Design review of a nanobody against the YcgR PilZ domain

The target was the PilZ domain of the flagellar brake protein YcgR from Thauera aminoaromatica: QRREFYRLQVPLAHELSCLLKAEDLARKPVEVSARVIDIGAGGVAVVVPTGAAEFVIGGTLPACRLALPDGEPIELDLEVRNLNRQTQRNGTEQLRVGLRFAALPRAADTRIQRYIFK

The starting binder was a nanobody of 124 residues: QLQLVESGGGLVQAGGSLRLSCTASGRTNLMGWFRQGPGKEREFVASIFWTFGTPYYADSVKGRFTISRDNAKNTLYLQMNSLKSEDTAVYYCAKTTNFPSSSLVGRESTYDVWGKGTRVTVSS

The predicted pose of the binder on its target:
Amino acid sequence: QRREFYRLQVPLAHELSCLLKAEDLARKPVEVSARVIDIGAGGVAVVVPTGAAEFVIGGTLPACRLALPDGEPIELDLEVRNLNRQTQRNGTEQLRVGLRFAALPRAADTRIQRYIFK
Amino acid sequence: QLQLVESGGGLVQAGGSLRLSCTASGRTNLMGWFRQGPGKEREFVASIFWTFGTPYYADSVKGRFTISRDNAKNTLYLQMNSLKSEDTAVYYCAKTTNFPSSSLVGRESTYDVWGKGTRVTVSS
């Protein structure tokens, strides 16, 4: 499997989260603790409740935090690449947000690669 | 099986301090404290995103109360300083494994597991 295309699916039992620093509908800062559903070398996909924040494709979310089990959360900038609205079985609306790592320091990249390929 | 067990409530004089604890079982993403005073609706006090340690407070307690957690002990704390008679209430621990935004942390409906509460009485 080619390394640059690989996306590790994150099972619920091994729950990873990402703290997103975004804005609500009124342009006020909000923080969203989002569940990571997959992770690859270039980014993560997360789910958030619909309406939790406003996301714009191409927008940058500065100083977000990604929690990996091997140490302190990684601070990183994320760029919104895609948005998919989803309805869960219980009727609850959620949003799948595809996020690209914008400027990933080498140390953070190493930790992410070790998590994905261990 | 109980998933949240509060402790630390009691009688304290105005101006005093008290520390509440809440031991959780299982995973959590958001934990918090609510309180219900005599004849009042239950109201938000404070909450914390578990993994990141980011706290949120009701305006009425900012600067006086501090929420914190100890991940190793799976325990949530509420340090209450400069207590007032208005702080008299039953204090409830609550949690969710859902992933709410910070705008929803003050809503009871955000939390799906609740403790039985611990009583705090502030005497003048």

The site comprised the target's strand residues S17 to L19, V30 to R35, R65 and A67, and its loop residues E15, L16, A52 and P73. Numbering is sequential along each chain and follows no antibody scheme. All structures and binding changes described here were computed, and none was measured.

At the start, binder F52 lay against target S17, C18, L19, R65, A67 and P73, while binder F49 touched target L19, E31 and S33, and binder F99 covered target S33 to R35. Binder Y56 and S102 hydrogen-bonded to target E31.

In round 1, introducing R27->M left the predicted affinity about unchanged. Methionine still touched target E15 but could not keep arginine's salt bridge. Binder S101 gained a hydrogen bond to the backbone of target A52, while binder F52 lost its backbone bond to target R65. The salt bridge appeared dispensable, and the starting design remained the running best.

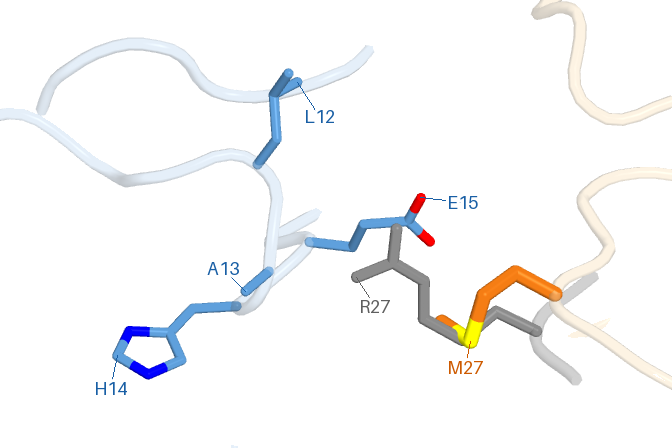
R27->M beside target L12, A13, H14 and E15, with the old side chain gray, the new one orange and target residues blue. These views use one predicted model apiece and draw its polar contacts as dashes; some don't hold up in repeat predictions, and the text doesn't count them.

In round 2, the computed binding call for T54->V with S101->T was a gain. Binder position 54 only grazed target L19, E31 and R65, before and after. Threonine at 101 kept serine's contact with target A52 and also reached V32, plausibly through its extra methyl group, and binder N29 gained a hydrogen bond to target S33. Neither replacement was tested alone, and both entered the running best.

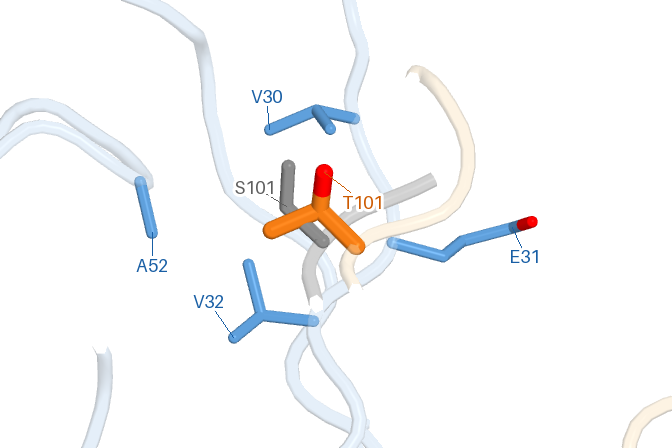
S101->T beside target V30, E31, V32 and A52.

For F99->Y in round 3, the modelled binding outlook was likely neutral. Tyrosine kept the ring against target S33, A34 and R35 but lost S17, while binder V54 and Y56 picked up packing against target L19 and E31, respectively. The patch seemed to accept either ring, and the replacement was not kept.

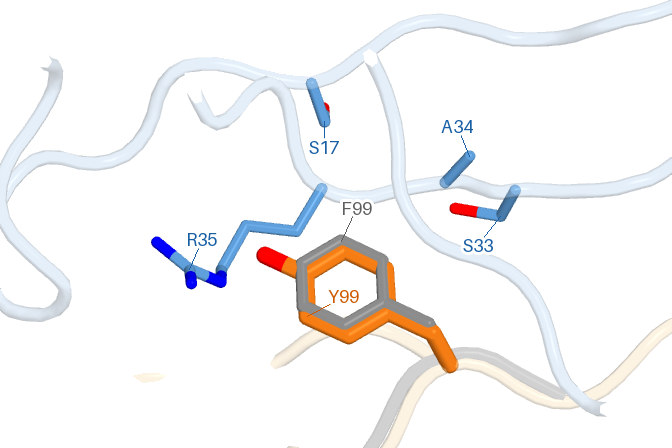
F99->Y beside target S17, S33, A34 and R35.

Round 4 evaluated R27->T, F52->M and F99->T, which together hurt predicted binding badly. Binder residue 27 shifted from target H14, its partner in the running best, to E15. Methionine at 52 kept most of the ring's contacts but lost target S17 and the backbone bond to R65. Threonine at 99 gave up target S17 and S33 to R35, touching only P49. Losing two broad aromatic faces probably mattered, though the cost could not be apportioned. The set was dropped.

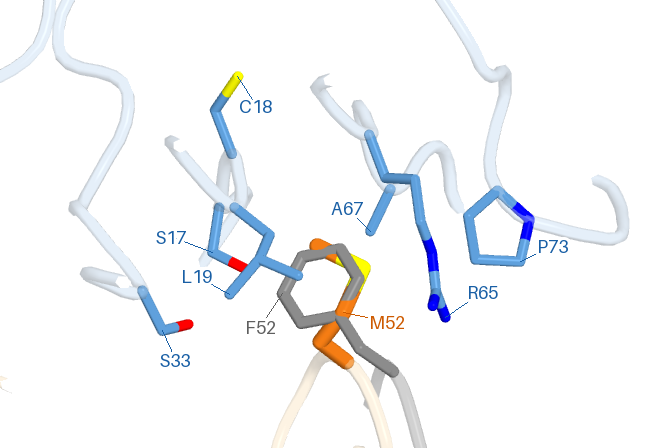
F52->M among target S17, C18, L19, R65, A67 and P73.

With S102->V in round 5, the binder was expected to bind far less avidly. Serine had packed against target E31 and hydrogen-bonded to its backbone, whereas the valine variant could not be placed reliably on the target. A branched, nonpolar side chain may fit poorly where two backbones approach so closely. Serine stayed.

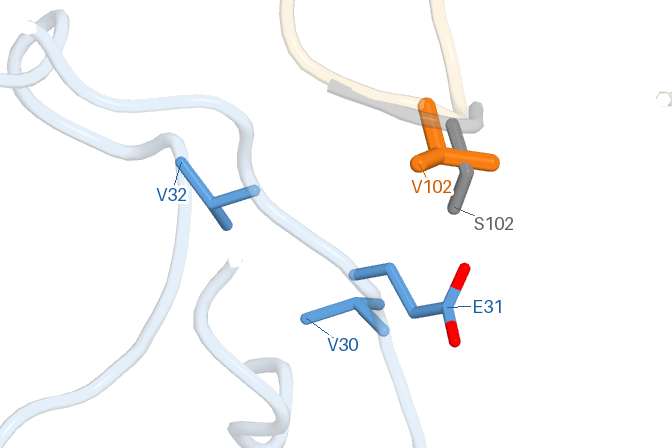
S102->V beside target V30, E31 and V32.

Introducing V54->H in round 6 decreased the predicted affinity. Where valine had merely brushed the target, histidine pressed against its L19 and E31 and hydrogen-bonded to E31, while binder N29 lost its bond to target S33. The larger ring may have displaced its neighbours, so that added contact brought no benefit. Valine was retained.

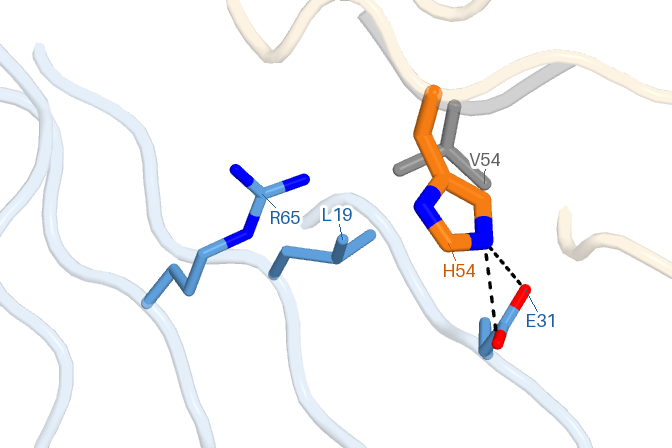
V54->H beside target L19, E31 and R65.

In round 7, the computed call for R27->H with F49->K was a large loss of binding. Binder R27 had touched target H14, and binder F49 had covered target L19 and S33. The variant had no dependable bound arrangement. Placing a charge against the target's leucine was a plausible cause, but it was not isolated, and both replacements were discarded.

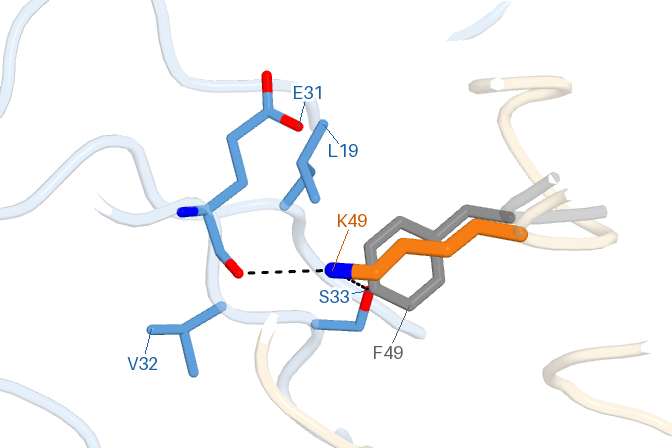
F49->K beside target L19, E31, V32 and S33.

For N29->K, F99->Y and P100->V in round 8, the predicted binding outlook was positive. Lysine traded asparagine's hydrogen bond to target S33 for a salt bridge with target E15, and tyrosine covered the same residues as phenylalanine. Valine formed a backbone-to-backbone hydrogen bond with target S33, which proline had only skimmed. Proline lacks a backbone NH, so removing it may have allowed pairing with the target strand. Since F99->Y alone had been neutral, the other two were likelier contributors. All three joined the running best.

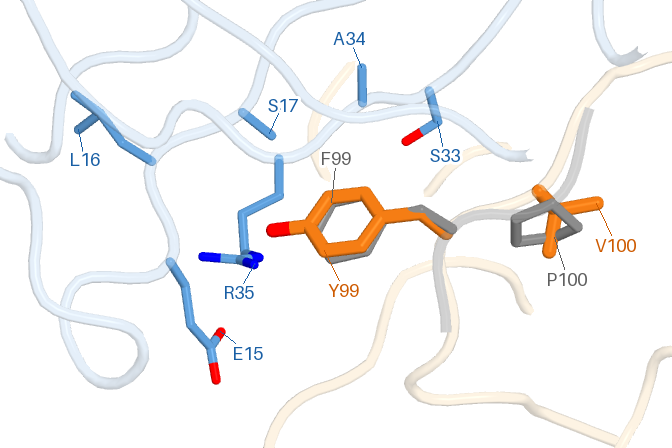
F99->Y and P100->V near target E15 to S17 and S33 to R35.

Round 9 evaluated F49->L, T97->L and V100->I, which together neither helped nor hurt modelled binding. Leucine at 49 held target L19 but lost S33, position 97 made no lasting target contact in either form, and isoleucine preserved the backbone bond to target S33. Binder R27 and Y99 lost packing against target E15 and S17, respectively. The running best stood.

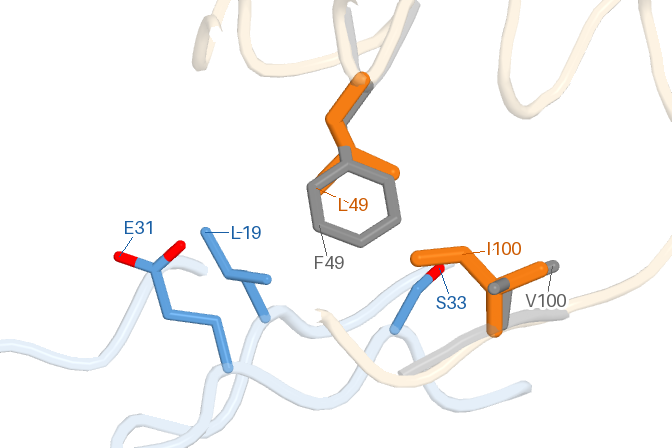
F49->L and V100->I beside target L19, E31 and S33.

With K29->Y in round 10's place still to come as a separate test, round 10 itself made Y99->S and V100->T, and the binder was predicted to hold the target far less avidly. Tyrosine had spanned target S17 and S33 to R35, next to valine's backbone bond, and no convincing complex emerged without them. Serine was probably too small to stand in for the ring, although threonine may have contributed. Neither was kept.

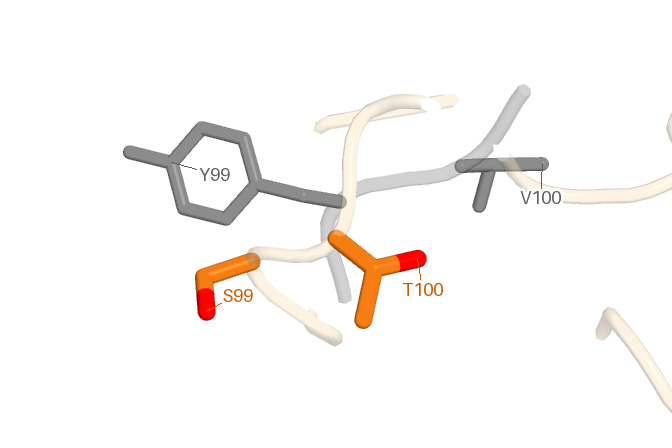
Y99->S and V100->T, with the previous binder overlaid on the new pose.

Introducing K29->Y in round 11 sharply decreased the computed affinity. The salt bridge to target E15 disappeared, and tyrosine scarcely reached target S17 and R35. Binder Y99 also lost target S17, S33 and A34, suggesting that the bulky newcomer disturbed it. New hydrogen bonds from binder R27 to the backbone of target L12 and H14 did not compensate, and lysine stayed.

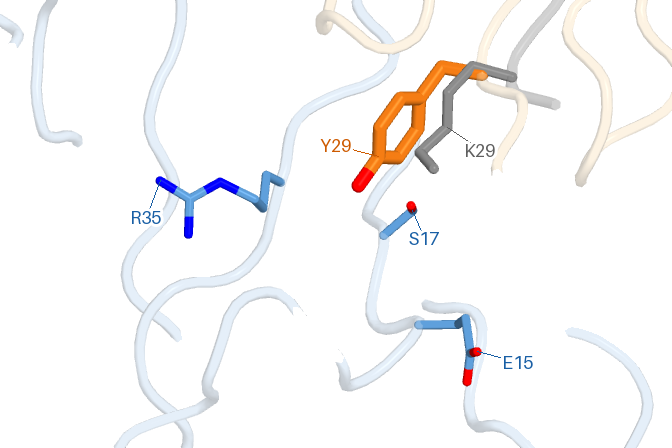
K29->Y beside target E15, S17 and R35.

In round 12, the predicted binding call for F49->L alone was a slight gain. Leucine kept the hydrophobic contact with target L19 and gave up S33, which did not by itself explain the improvement. The accompanying replacements in round 9 may have masked this small benefit. L49 entered the running best.

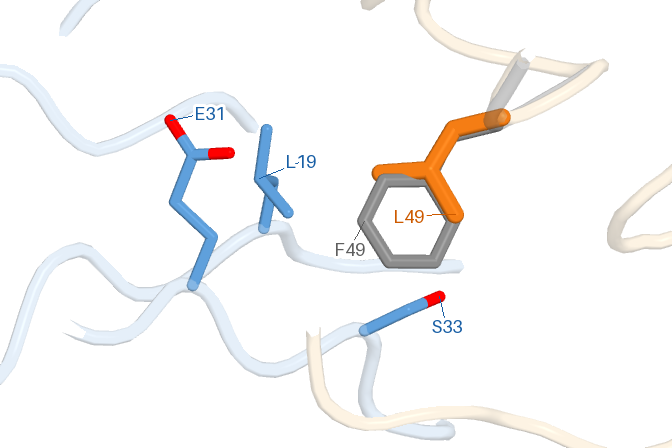
F49->L beside target L19, E31 and S33.

For K29->R with F52->T in round 13, the modelled outlook was strongly negative, and the binder found no reliable placement. Arginine preserved the charge that had paired with target E15, whereas threonine could hardly cover the target surface from S17 and L19 across to P73. That made position 52 the likelier cause, without proving it. Both were dropped.

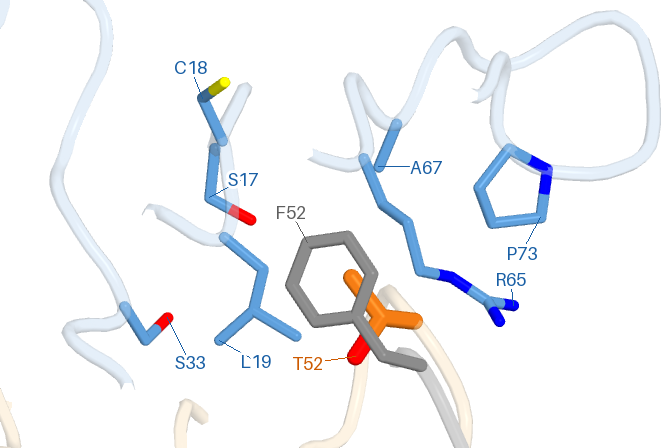
F52->T among target S17, C18, L19, R65, A67 and P73.

Round 14 evaluated V100->W, which greatly hurt predicted binding. Tryptophan rested against target S33 but lost the backbone bond. Binder Y99 slid from target A34 and R35 toward V32, P49 and A52, and binder F52 lost target S17. The large ring apparently pushed the loop out of register, so valine remained.

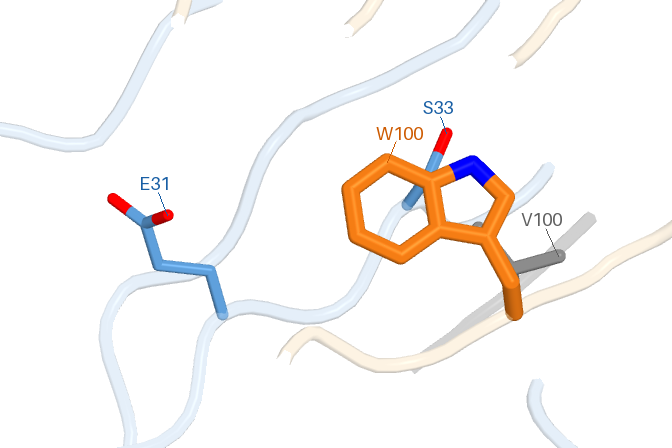
V100->W beside target E31 and S33.

With Y99->W and V100->S in round 15, the binder was expected to bind much more weakly. No trustworthy pose remained to show what became of the packing on target S33 to R35 or the hydrogen bonds to target S17 and S33. Tryptophan may have been too large, or serine less suited than valine to an extended backbone. Neither was carried forward.

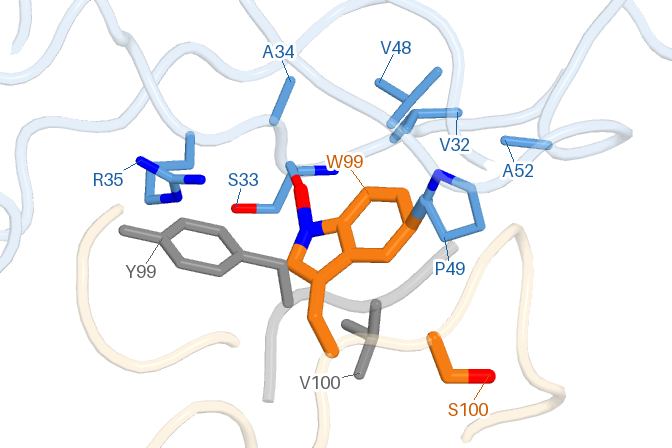
Y99->W and V100->S near target V32 to R35, V48, P49 and A52.

Introducing S102->Q in round 16 decreased the predicted affinity. Glutamine made the same hydrogen bonds and packing with target E31 as serine, so the contacts did not explain the loss. Serine was kept.

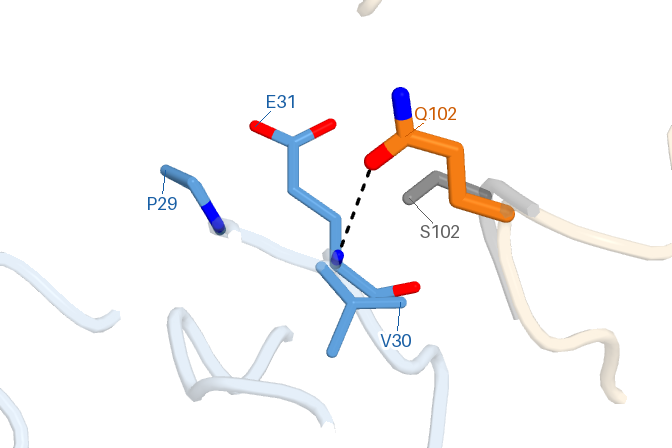
S102->Q beside target P29, V30 and E31.

In round 17, the computed binding call for K29->H, T101->I and S102->N was essentially no change. Histidine exchanged the salt bridge with target E15 for a hydrogen bond to S33 and packing on S33 and A34. Isoleucine settled against target V32 and A52, which threonine by then only grazed, and asparagine kept the bonds to target E31. However, binder Y56 lost its bond to target E31, and binder Y99 lost target S33 and R35. Gains and losses may have cancelled, and the running best stood.

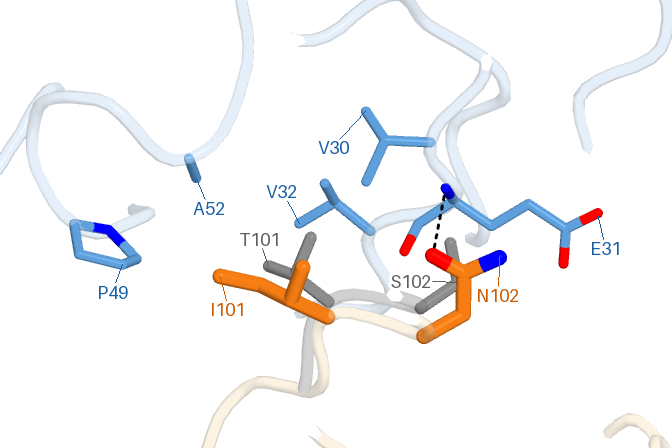
T101->I and S102->N near target V30 to V32, P49 and A52.

The best design overall came from round 12 and carried N29->K, F49->L, T54->V, F99->Y, P100->V and S101->T. Its interface was modelled with confidence, and it was predicted to bind far better than the start.

Its sequence was: QLQLVESGGGLVQAGGSLRLSCTASGRTKLMGWFRQGPGKEREFVASILWTFGVPYYADSVKGRFTISRDNAKNTLYLQMNSLKSEDTAVYYCAKTTNYVTSSLVGRESTYDVWGKGTRVTVSS

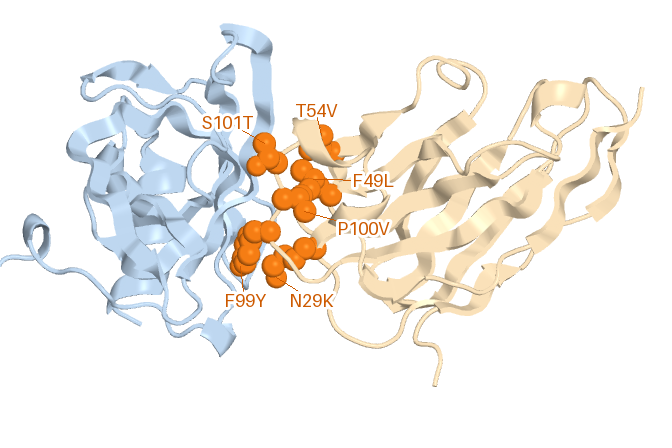
The whole final complex, with the target pale blue, the binder pale orange and side chains that differ from the start as orange spheres.

Taken together, the predictions favored a binder with two aromatic anchors and a loop paired with the target's backbone. Binder F52 covered the patch around target L19, A67 and P73, and phenylalanine or tyrosine at binder position 99 covered target S33 to R35. Every other residue tried at these positions fared badly, though always alongside further replacements. Backbone pairing with target S33 and E31 was best served by valine at binder position 100 and serine at 102, with isoleucine and asparagine, respectively, tolerated in combinations.

Around that core, the predictions favored binder leucine at 49 against target L19, and retained binder Y56 bonded to target E31, with compact residues at binder positions 54 and 101. Lysine at binder position 29 suited target E15, although histidine with other contacts was tolerated in combination, and binder position 27 could do without its charge. The binder residues to avoid were tyrosine at 29, histidine at 54, tryptophan at 100, valine or glutamine at 102, and probably lysine at 49.